# Minibinder design against magnesium chelatase

The target was magnesium chelatase from Diaphorobacter sp. HDW4B.

Target sequence: MLDCSSSMVTGGGLARAKGVLLDLFREAYQQREHVALICFGGEGVQLRLAPCKASAWSDDWVEPIGGGGGTPLAQALENASNLLAAHGGPAMQGWLWLLTDARTREVPPKPSHADEIRVLDFESGVVRLGRVSSLAKDWGVDCLTL

Starting binder sequence: SPESPARVDARLFRLLKRIERGDHQEFLDAARRVADGRRRGAPPEELSDLTLDLEIASANLRNATTAVQQVEGRMARAAQ

In silico complex, binder last:
């Protein structure tokens, strides 16, 4: 899940998150995994990449991903949970990677249907709200600042 | 779940090490650009932009290094 809100753009977090996303895809490719990408921002929640086998995608694939507007985090999490439920199975482990600065007043519950959740914090600037760390703490999941 | 917590952290460690290596290279490149701009006597506005890029690259590398250390420390404690 990639946060494409205006705060991600103006803070430089979106460019950073795109680089991290390519590294995630490269690791998934080496492990012969399936991936999907949900982007969320002012244009709402978009399934940018439908579930498929990971490929060695380049910078050219992520560069067109633009941002702006609000942060529909709760709806994006629901869509991601539904996607994992639809493509899960007994032999499959569902991973949810959330790349966000969490610049929203929403306090969504922990998403269901993910076996593992990793939250990557892209909050920047001199006034940090710490909302990503607080969200991950509420869910009891790992949070790493990048 | 087919993966153990230790394998999950090892995979996360590999991802973070890749990120850290890329950030280290970006830091070196940004530092080189500042040094080259100073040597050329570049305009103050250009030097300001290059210095900002270096500050961003430095923060990114510091964050990646901290993240690696956090996961590495967790893995070391789990091995006891």
């Amino acid at each position: 899940m990639l946060d494409c809100s205006s705060s991600m753009v103006t803070g430089g977090g979106l460019a950073r998150a795109k680089g991290v996303l390519l590294d995630l895809f490269r690791e998934a490719y080496q492990q012969r995994e399936h991936v999907a990408l949900i982007c969320f921002g002012g244009e709402g929640v978009q399934l940018r990449l439908a579930p498929c086998k990971a490929s060695a995608w380049s910078d050219d694939w992520v560069e067109p991903i633009g941002g702006g507007g609000g942060t529909p985090l709760a709806q994006a999490l629901e869509n991601a949970s539904n996607l994992l439920a639809a493509h899960g199975g007994p032999a499959m482990q569902g991973w949810l990677w959330l790349l966000t600065d969490a610049r929203t007043r929403e306090v969504p519950p922990k998403p269901s249907h993910a076996d593992e959740i990793r939250v990557l914090d892209f909050e920047s600037g001199v006034v940090r709200l710490g909302r990503v760390s607080s969200l991950a703490k509420d869910w009891g999941v790992d949070c790493l600042t990048l | 779940s087919p993966e153990s917590p230790a394998r999950v952290d090892a995979r996360l460690f590999r991802l973070l090490k890749r990120i850290e290596r890329g950030d280290h290279q970006e830091f070196l490149d940004a530092a080189r650009r500042v040094a080259d701009g100073r040597r050329r006597g570049a305009p103050p506005e250009e030097l300001s932009d290059l210095t900002l890029d270096l500050e961003i690259a430095s923060a990114n590398l510091r964050n990646a290094t901290t993240a690696v250390q956090q996961v590495e420390g967790r893995m070391a404690r789990a091995a006891q």

All structures and outcomes described here are predictions from a structural model, plausible but never verified by measurement.

1. With E3→K and L15→M present, the binder's predicted hold on the target stayed about the same. Binder E3, in helix 1, had sat near the like charge of target E33, whereas lysine formed a salt bridge with it and reached target W95 and Q93. Further along that helix, M15 kept leucine's contacts with target D23 and L24 but exchanged W97 for V20. The improved charge pairing brought no net gain, and the starting design was kept.

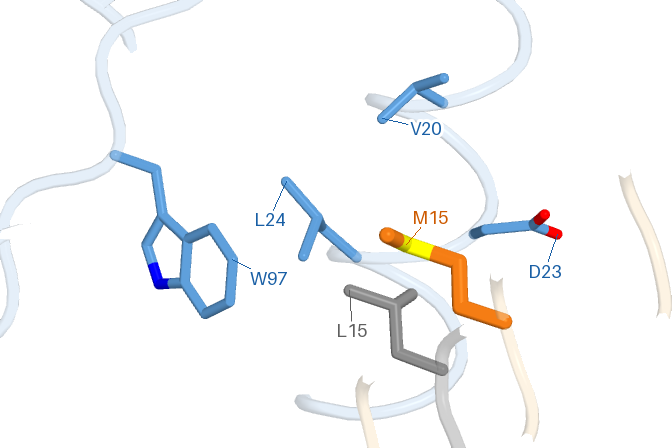
L15→M beside target V20, D23, L24 and W97, with the old side chain gray, the new one orange and target residues blue. Throughout, dashed lines are the polar contacts of just the one model drawn; the text goes by what most predictions agree on, which may be fewer bonds.

2. The candidate with I19→L, N63→Q and R74→I was predicted to be worse than the best design so far. Binder I19 had rested on target V20, D23 and L146. In helix 2, N63 had hydrogen-bonded to the backbone of target L146, and R74 had paired with target D142. Isoleucine cannot form that salt bridge, but without a reliable pose the loss could not be traced to one mutation.

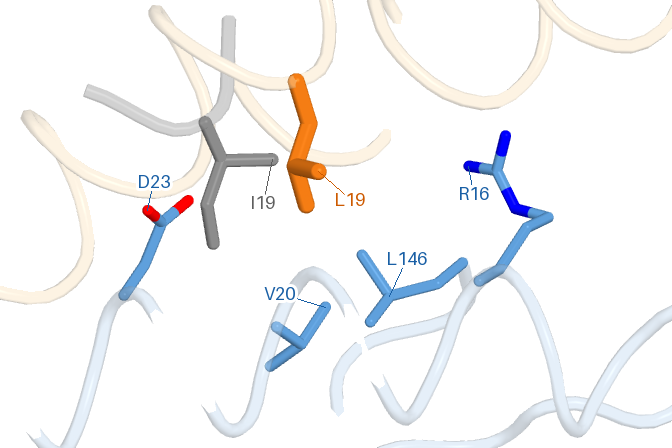
I19→L with target R16, V20, D23 and L146.

3. According to the prediction, the E20→H, L50→A and N63→D variant bound less well than the best design so far. The model could not place it with confidence. Only binder N63 had made steady target contacts, against T145 and L146, so a negative charge there was one suspect. Changes to the binder's own fold were also possible.

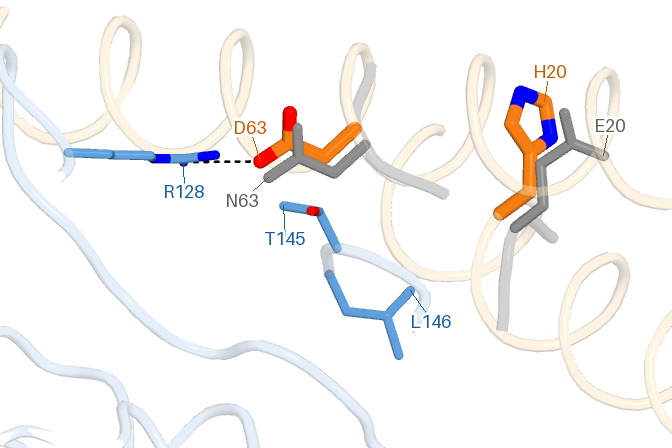
N63→D and E20→H, shown with target R128, T145 and L146.

4. For predicted binding, P2→Y, L15→W and V71→W together were highly detrimental. Binder P2 had only grazed target Q93, but L15 had lain against target D23, L24 and W97, and V71 against target L144. No dependable pose emerged. Two tryptophans may have been too bulky for sites that had held aliphatic side chains.

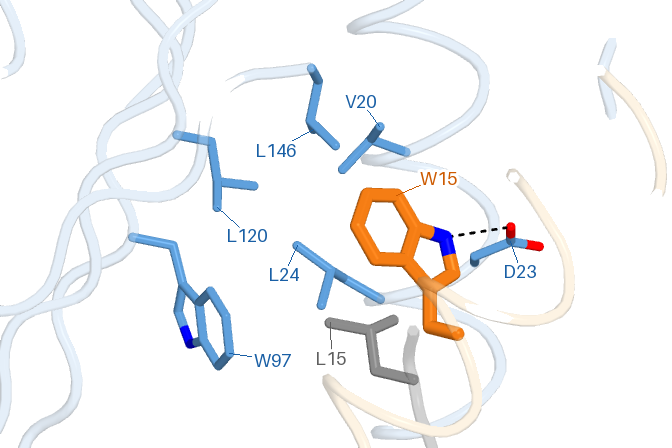
L15→W among target V20, D23, L24, W97, L120 and L146.

5. In the model, V8→I and L15→V left the binder binding much more tightly. Binder V8 had touched only target W95, while the longer isoleucine also reached W97, E116 and R118 on the target's strands. V15 gave up W97 but stayed against target D23 and L24, and binder S4 gained hydrogen bonds to target Q93 and E116. Enlarging one side chain while trimming the other may have seated helix 1 better. Both mutations were carried forward in the new best design so far.

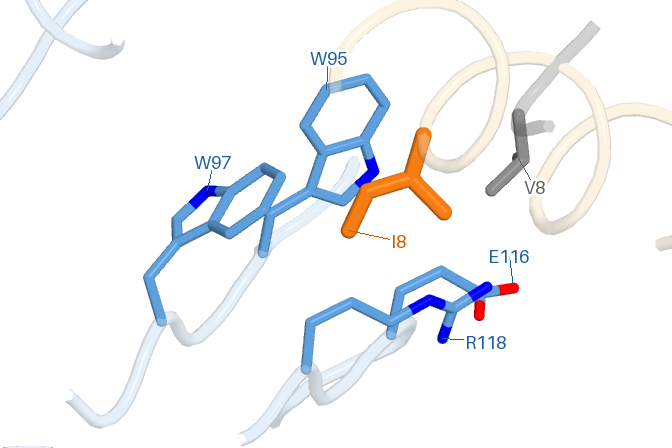
V8→I with target W95, W97, E116 and R118.

6. Against the target, the R7→K, D9→S and V71→F variant was predicted to perform far worse than the best design so far. Binder R7 had hydrogen-bonded to target Q93 and lain on W95, D9 had paired with target R118, and V71 had touched target L144. None of the replacements held a steady contact, and binder S4 lost its hydrogen bonds. Lysine kept the charge but lacked arginine's flat, hydrogen-bonding head, which may have mattered beside a tryptophan.

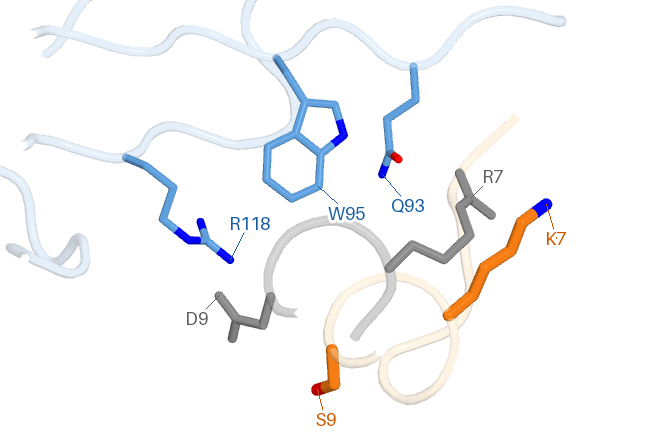
R7→K and D9→S with target Q93, W95 and R118.

7. Once L12→F, L16→G and R18→W were introduced, the modelled hold on the target loosened sharply. Binder L12 had nestled against target W97, R118 and L144, L16 had touched target L146, and R18 had formed a salt bridge with target D23. The new pose was uncertain. Added bulk, a helix-weakening glycine and the lost charge were all plausible causes.

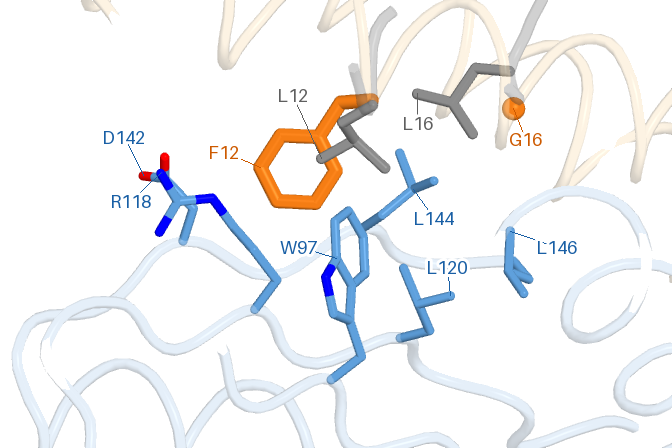
L12→F and L16→G with target W97, R118, L120, D142, L144 and L146.

8. Compared with the best design so far, the P5→E, I8→Y and R62→L candidate came out far worse in the prediction. Binder P5 had rested on target E116, and glutamate put a like charge beside it. Y8 retained target W95, W97 and R118 but lost E116, while position 62 made no steady contact in either form. Repulsion and an oversized ring may both have disturbed the start of helix 1.

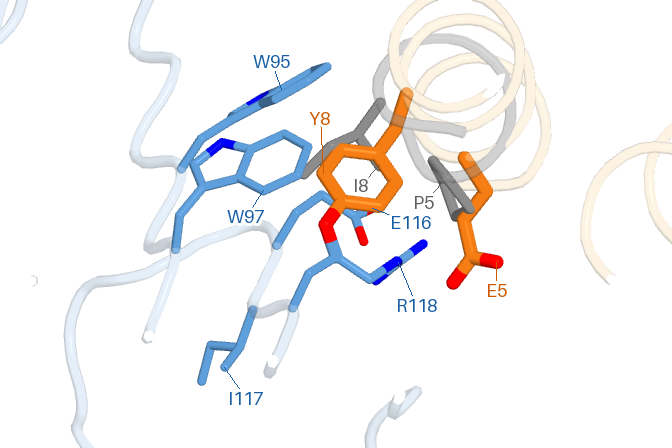
I8→Y and P5→E with target W95, W97, E116 and R118.

9. The prediction had the R14→E, L16→M and I19→N variant binding far more weakly than the best design so far. Reversing the charge at binder position 14 removed a salt bridge with target E27. The binder also shifted: M16 left target L146 and merely brushed T10, while N19 left target V20 for S6. A polar amide probably suited the greasy V20 surface poorly, though its effect was not isolated.

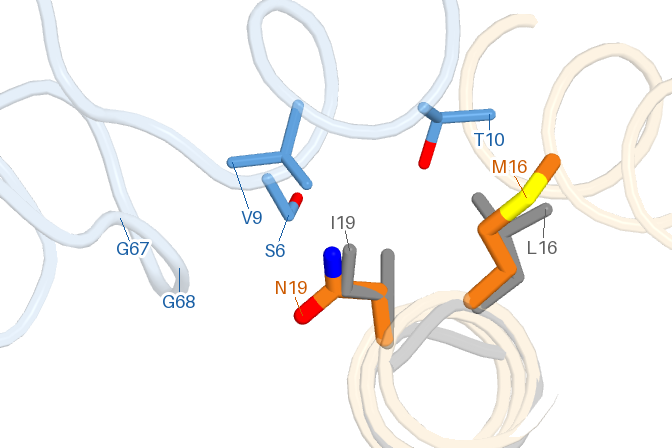
I19→N and L16→M with target S6, V9, T10, G67 and G68, the old binder overlaid on the new pose.

10. R7→D with R74→N was strongly detrimental to computed binding. Binder D7 kept neither of arginine's contacts with target Q93 and W95, and N74 only skimmed target D142, where R74 had made a salt bridge. Binder S4 again lost its hydrogen bonds. Both replacements were probably too short, and neither could pair with an acidic partner as arginine could.

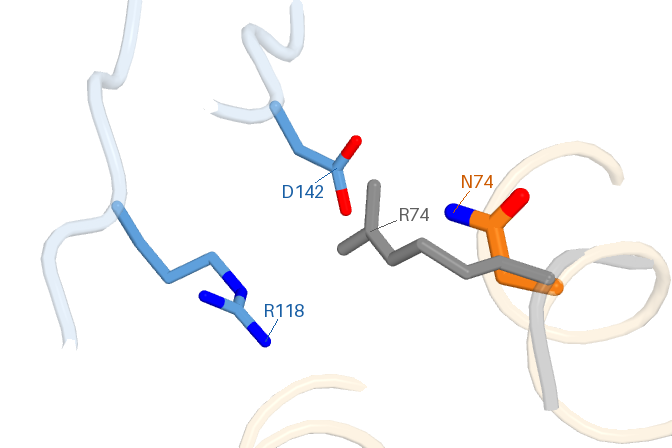
R74→N with target R118 and D142.

11. P5→S, L12→A and D23→E probably left the binder binding about as tightly, by the model's estimate. Binder S5 exchanged packing for a backbone hydrogen bond to target E116, and binder E23 preserved the salt bridge with target R16. A12 still touched target W97 but no longer R118 or L144, suggesting that position 12 could shrink, at least in this combination. The mutations were not carried forward.

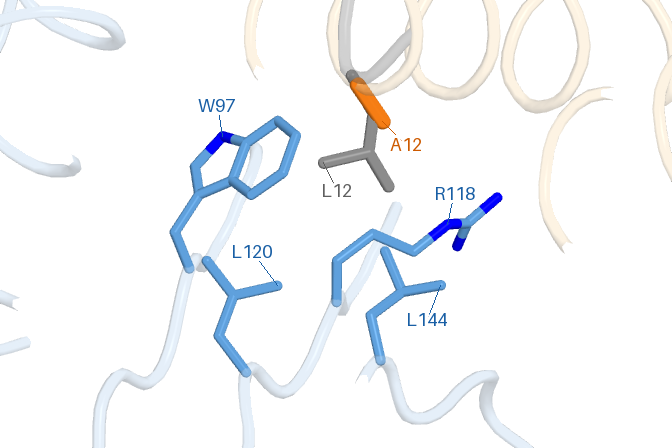
L12→A with target W97, R118, L120 and L144.

12. The R7→E and N63→D variant performed far worse in the model than the best design so far. Binder E7 lost target Q93 and W95, and S4 let go of target E116. Binder D63 gained a salt bridge with target R128 but lost T145 and the hydrogen bond to the L146 backbone. The new ion pair apparently could not make up for those losses.

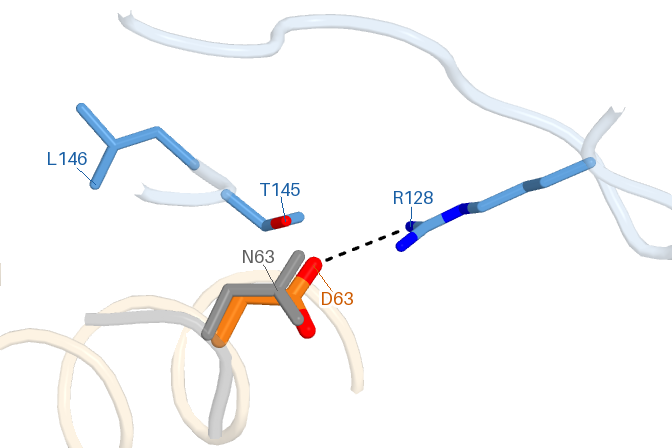
N63→D with target R128, T145 and L146.

13. With I8→K and D9→R in place, the predicted grip on the target weakened greatly. Binder K8 formed a salt bridge with target E116 and stayed on W95, but abandoned W97 and R118. R9 lost aspartate's pairing with target R118, and binder S4's hydrogen bonds disappeared. This patch seemed to prefer a hydrophobic residue followed by an acid over two positive charges.

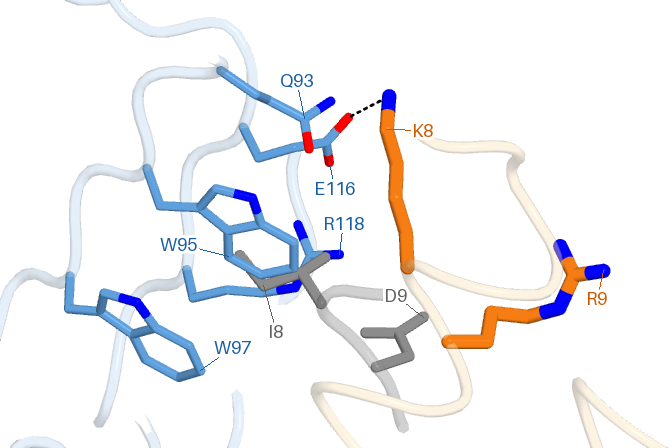
I8→K and D9→R with target Q93, W95, W97, E116 and R118.

14. Relative to the best design so far, P5→L, R7→L and V15→P gave a much poorer prediction. Binder L5 made only glancing contact with target E116 and R118, and L7 stayed on target W95 without the hydrogen bond to Q93. P15 kept target D23 but traded L24 for V20. Proline lacks the backbone NH that a mid-helix position needs, so it may have distorted helix 1.

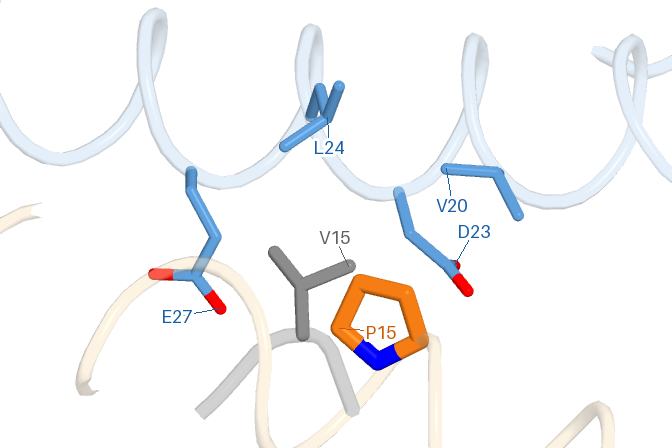
V15→P with target V20, D23, L24 and E27.

15. According to the model, the P5→Q, D9→E and I19→L variant bound better than the best design so far. Binder L19 touched target R16, V20 and L146, where isoleucine had touched only V20. E9 kept the salt bridge with target R118 despite approaching acidic D142, and Q5 only brushed target E116 and R118. Leucine's wider reach was a plausible source of the gain, although I19→L had also been in unsuccessful candidate 2 with different partners. All three mutations were carried forward.

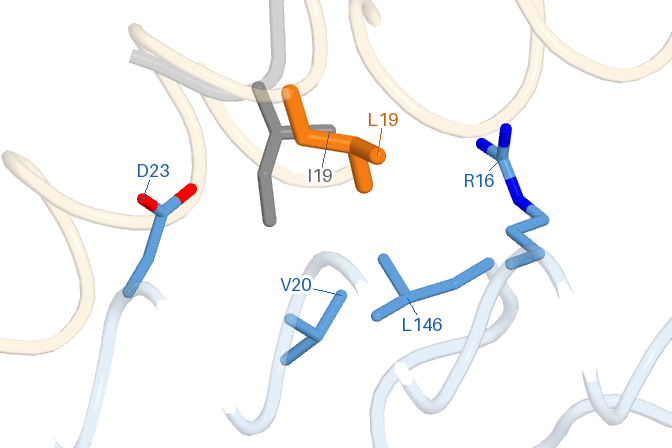
I19→L with target R16, V20, D23 and L146.

16. For binding, Q5→D, L12→Y and N60→D were predicted to be very detrimental. Binder Y12 added target R118 and L120 to leucine's W97 and L144, and D60 added a salt bridge to its contact with target R16. However, D5 placed an acid beside target E116, binder S4 stopped packing there, and binder V71 left target L144. Repulsion or crowding may have outweighed the added contacts.

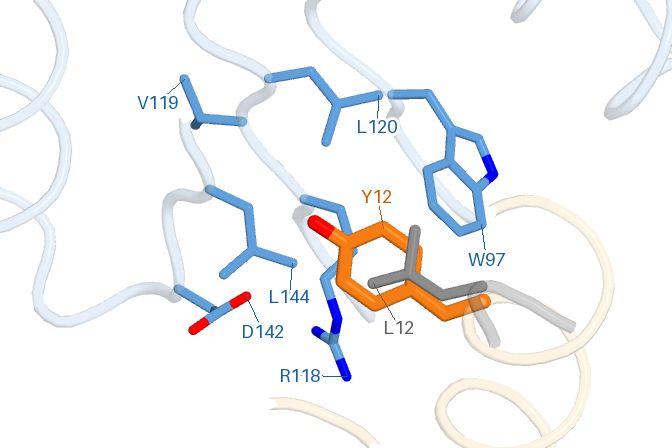
L12→Y with target W97, R118, V119, L120, D142 and L144.

17. I8→M, N63→F and R74→N left the binder with weaker predicted binding. Binder M8 touched the same target residues as isoleucine, and F63 stayed on target T145 and L146. The clearest changes were in helix 2, where N74 lost the salt bridge with target D142 and A67 came off target L144. The missing ion pair was a likely contributor, as in candidate 10.

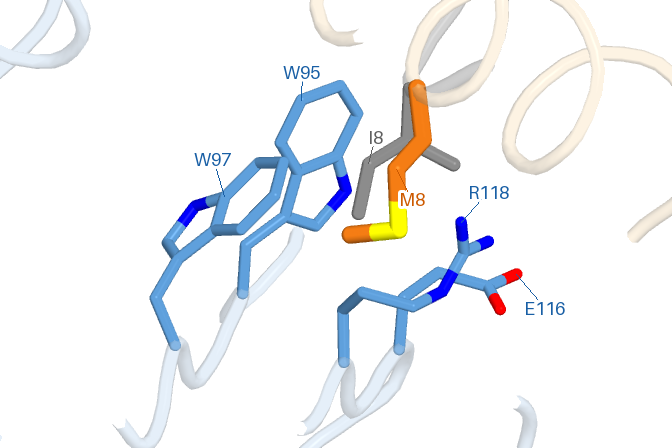
I8→M with target W95, W97, E116 and R118.

18. Against the target, the L52→R and I56→T variant was predicted to perform on par with the best design so far. Neither helix 2 position made steady target contact before or after, which probably explained the tolerance of polar replacements. The mutations were not kept.

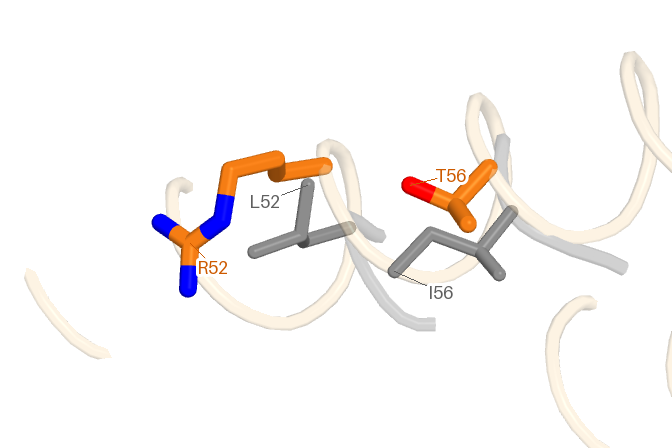
I56→T and L52→R, with no target residue near enough to be drawn.

19. With E9→H and N60→G present, the computed hold on the target loosened. Binder H9, largely uncharged, lost the salt bridge with target R118 and only grazed it and D142. G60 kept the backbone hydrogen bond to target R16 but had no side chain to lay against it. Either loss, or glycine's flexibility in a helix, could have been responsible.

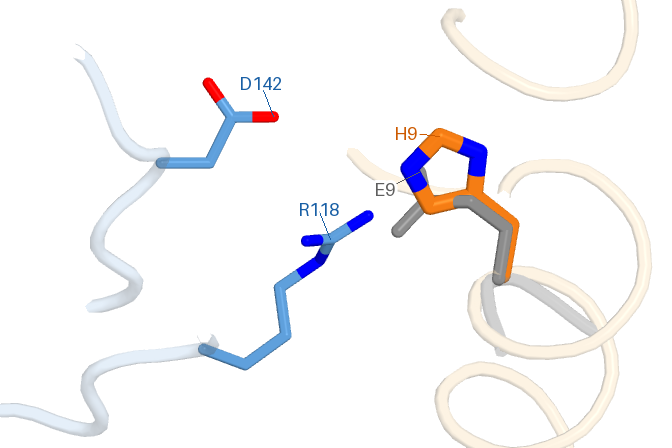
E9→H with target R118 and D142.

The best design overall was candidate 15, which carried P5→Q, V8→I, D9→E, L15→V and I19→L and was predicted to bind far better than the start, with a confidently modelled interface.

Final binder sequence: SPESQARIEARLFRVLKRLERGDHQEFLDAARRVADGRRRGAPPEELSDLTLDLEIASANLRNATTAVQQVEGRMARAAQ

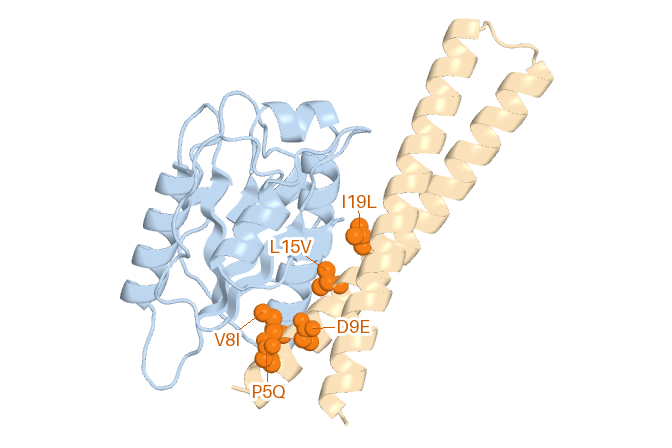
The whole final complex, with the target pale blue, the binder pale orange and side chains that differ from the start as orange spheres.

Because every candidate combined mutations, the preferences at single positions remained inferences. The predictions favored a row of aliphatic side chains on binder helix 1: isoleucine at 8 over target W95 and W97, valine at 15 against target D23 and L24, and leucine at 19 over target V20 and L146. Leucine at 12 linked target W97 and L144, although alanine was tolerated once. From helix 2, the small A67 and V71 helped cover target L144.

Around this core, the predictions favored binder S4 and R7 for hydrogen bonding near target Q93 and E116, and an acid at 9 for target R118. The best design also kept arginines at 11, 14 and 18 facing target E33 and E27, R74 paired with target D142, and an acid at 23 for target R16. Binder N60 and N63 rested on target R16 and on T145 and L146, respectively.

The predictions disfavored candidates with aromatic residues at binder positions 8, 12, 15 or 71, an acid at 5 beside target E116, or glycine or proline within the helical contact surface. Every candidate that replaced R7, R74, N60 or N63, or removed the acid at 9, also fared worse. A new salt bridge was not enough to improve a candidate, and the predicted gains came with modest aliphatic changes that left most surrounding polar contacts in place.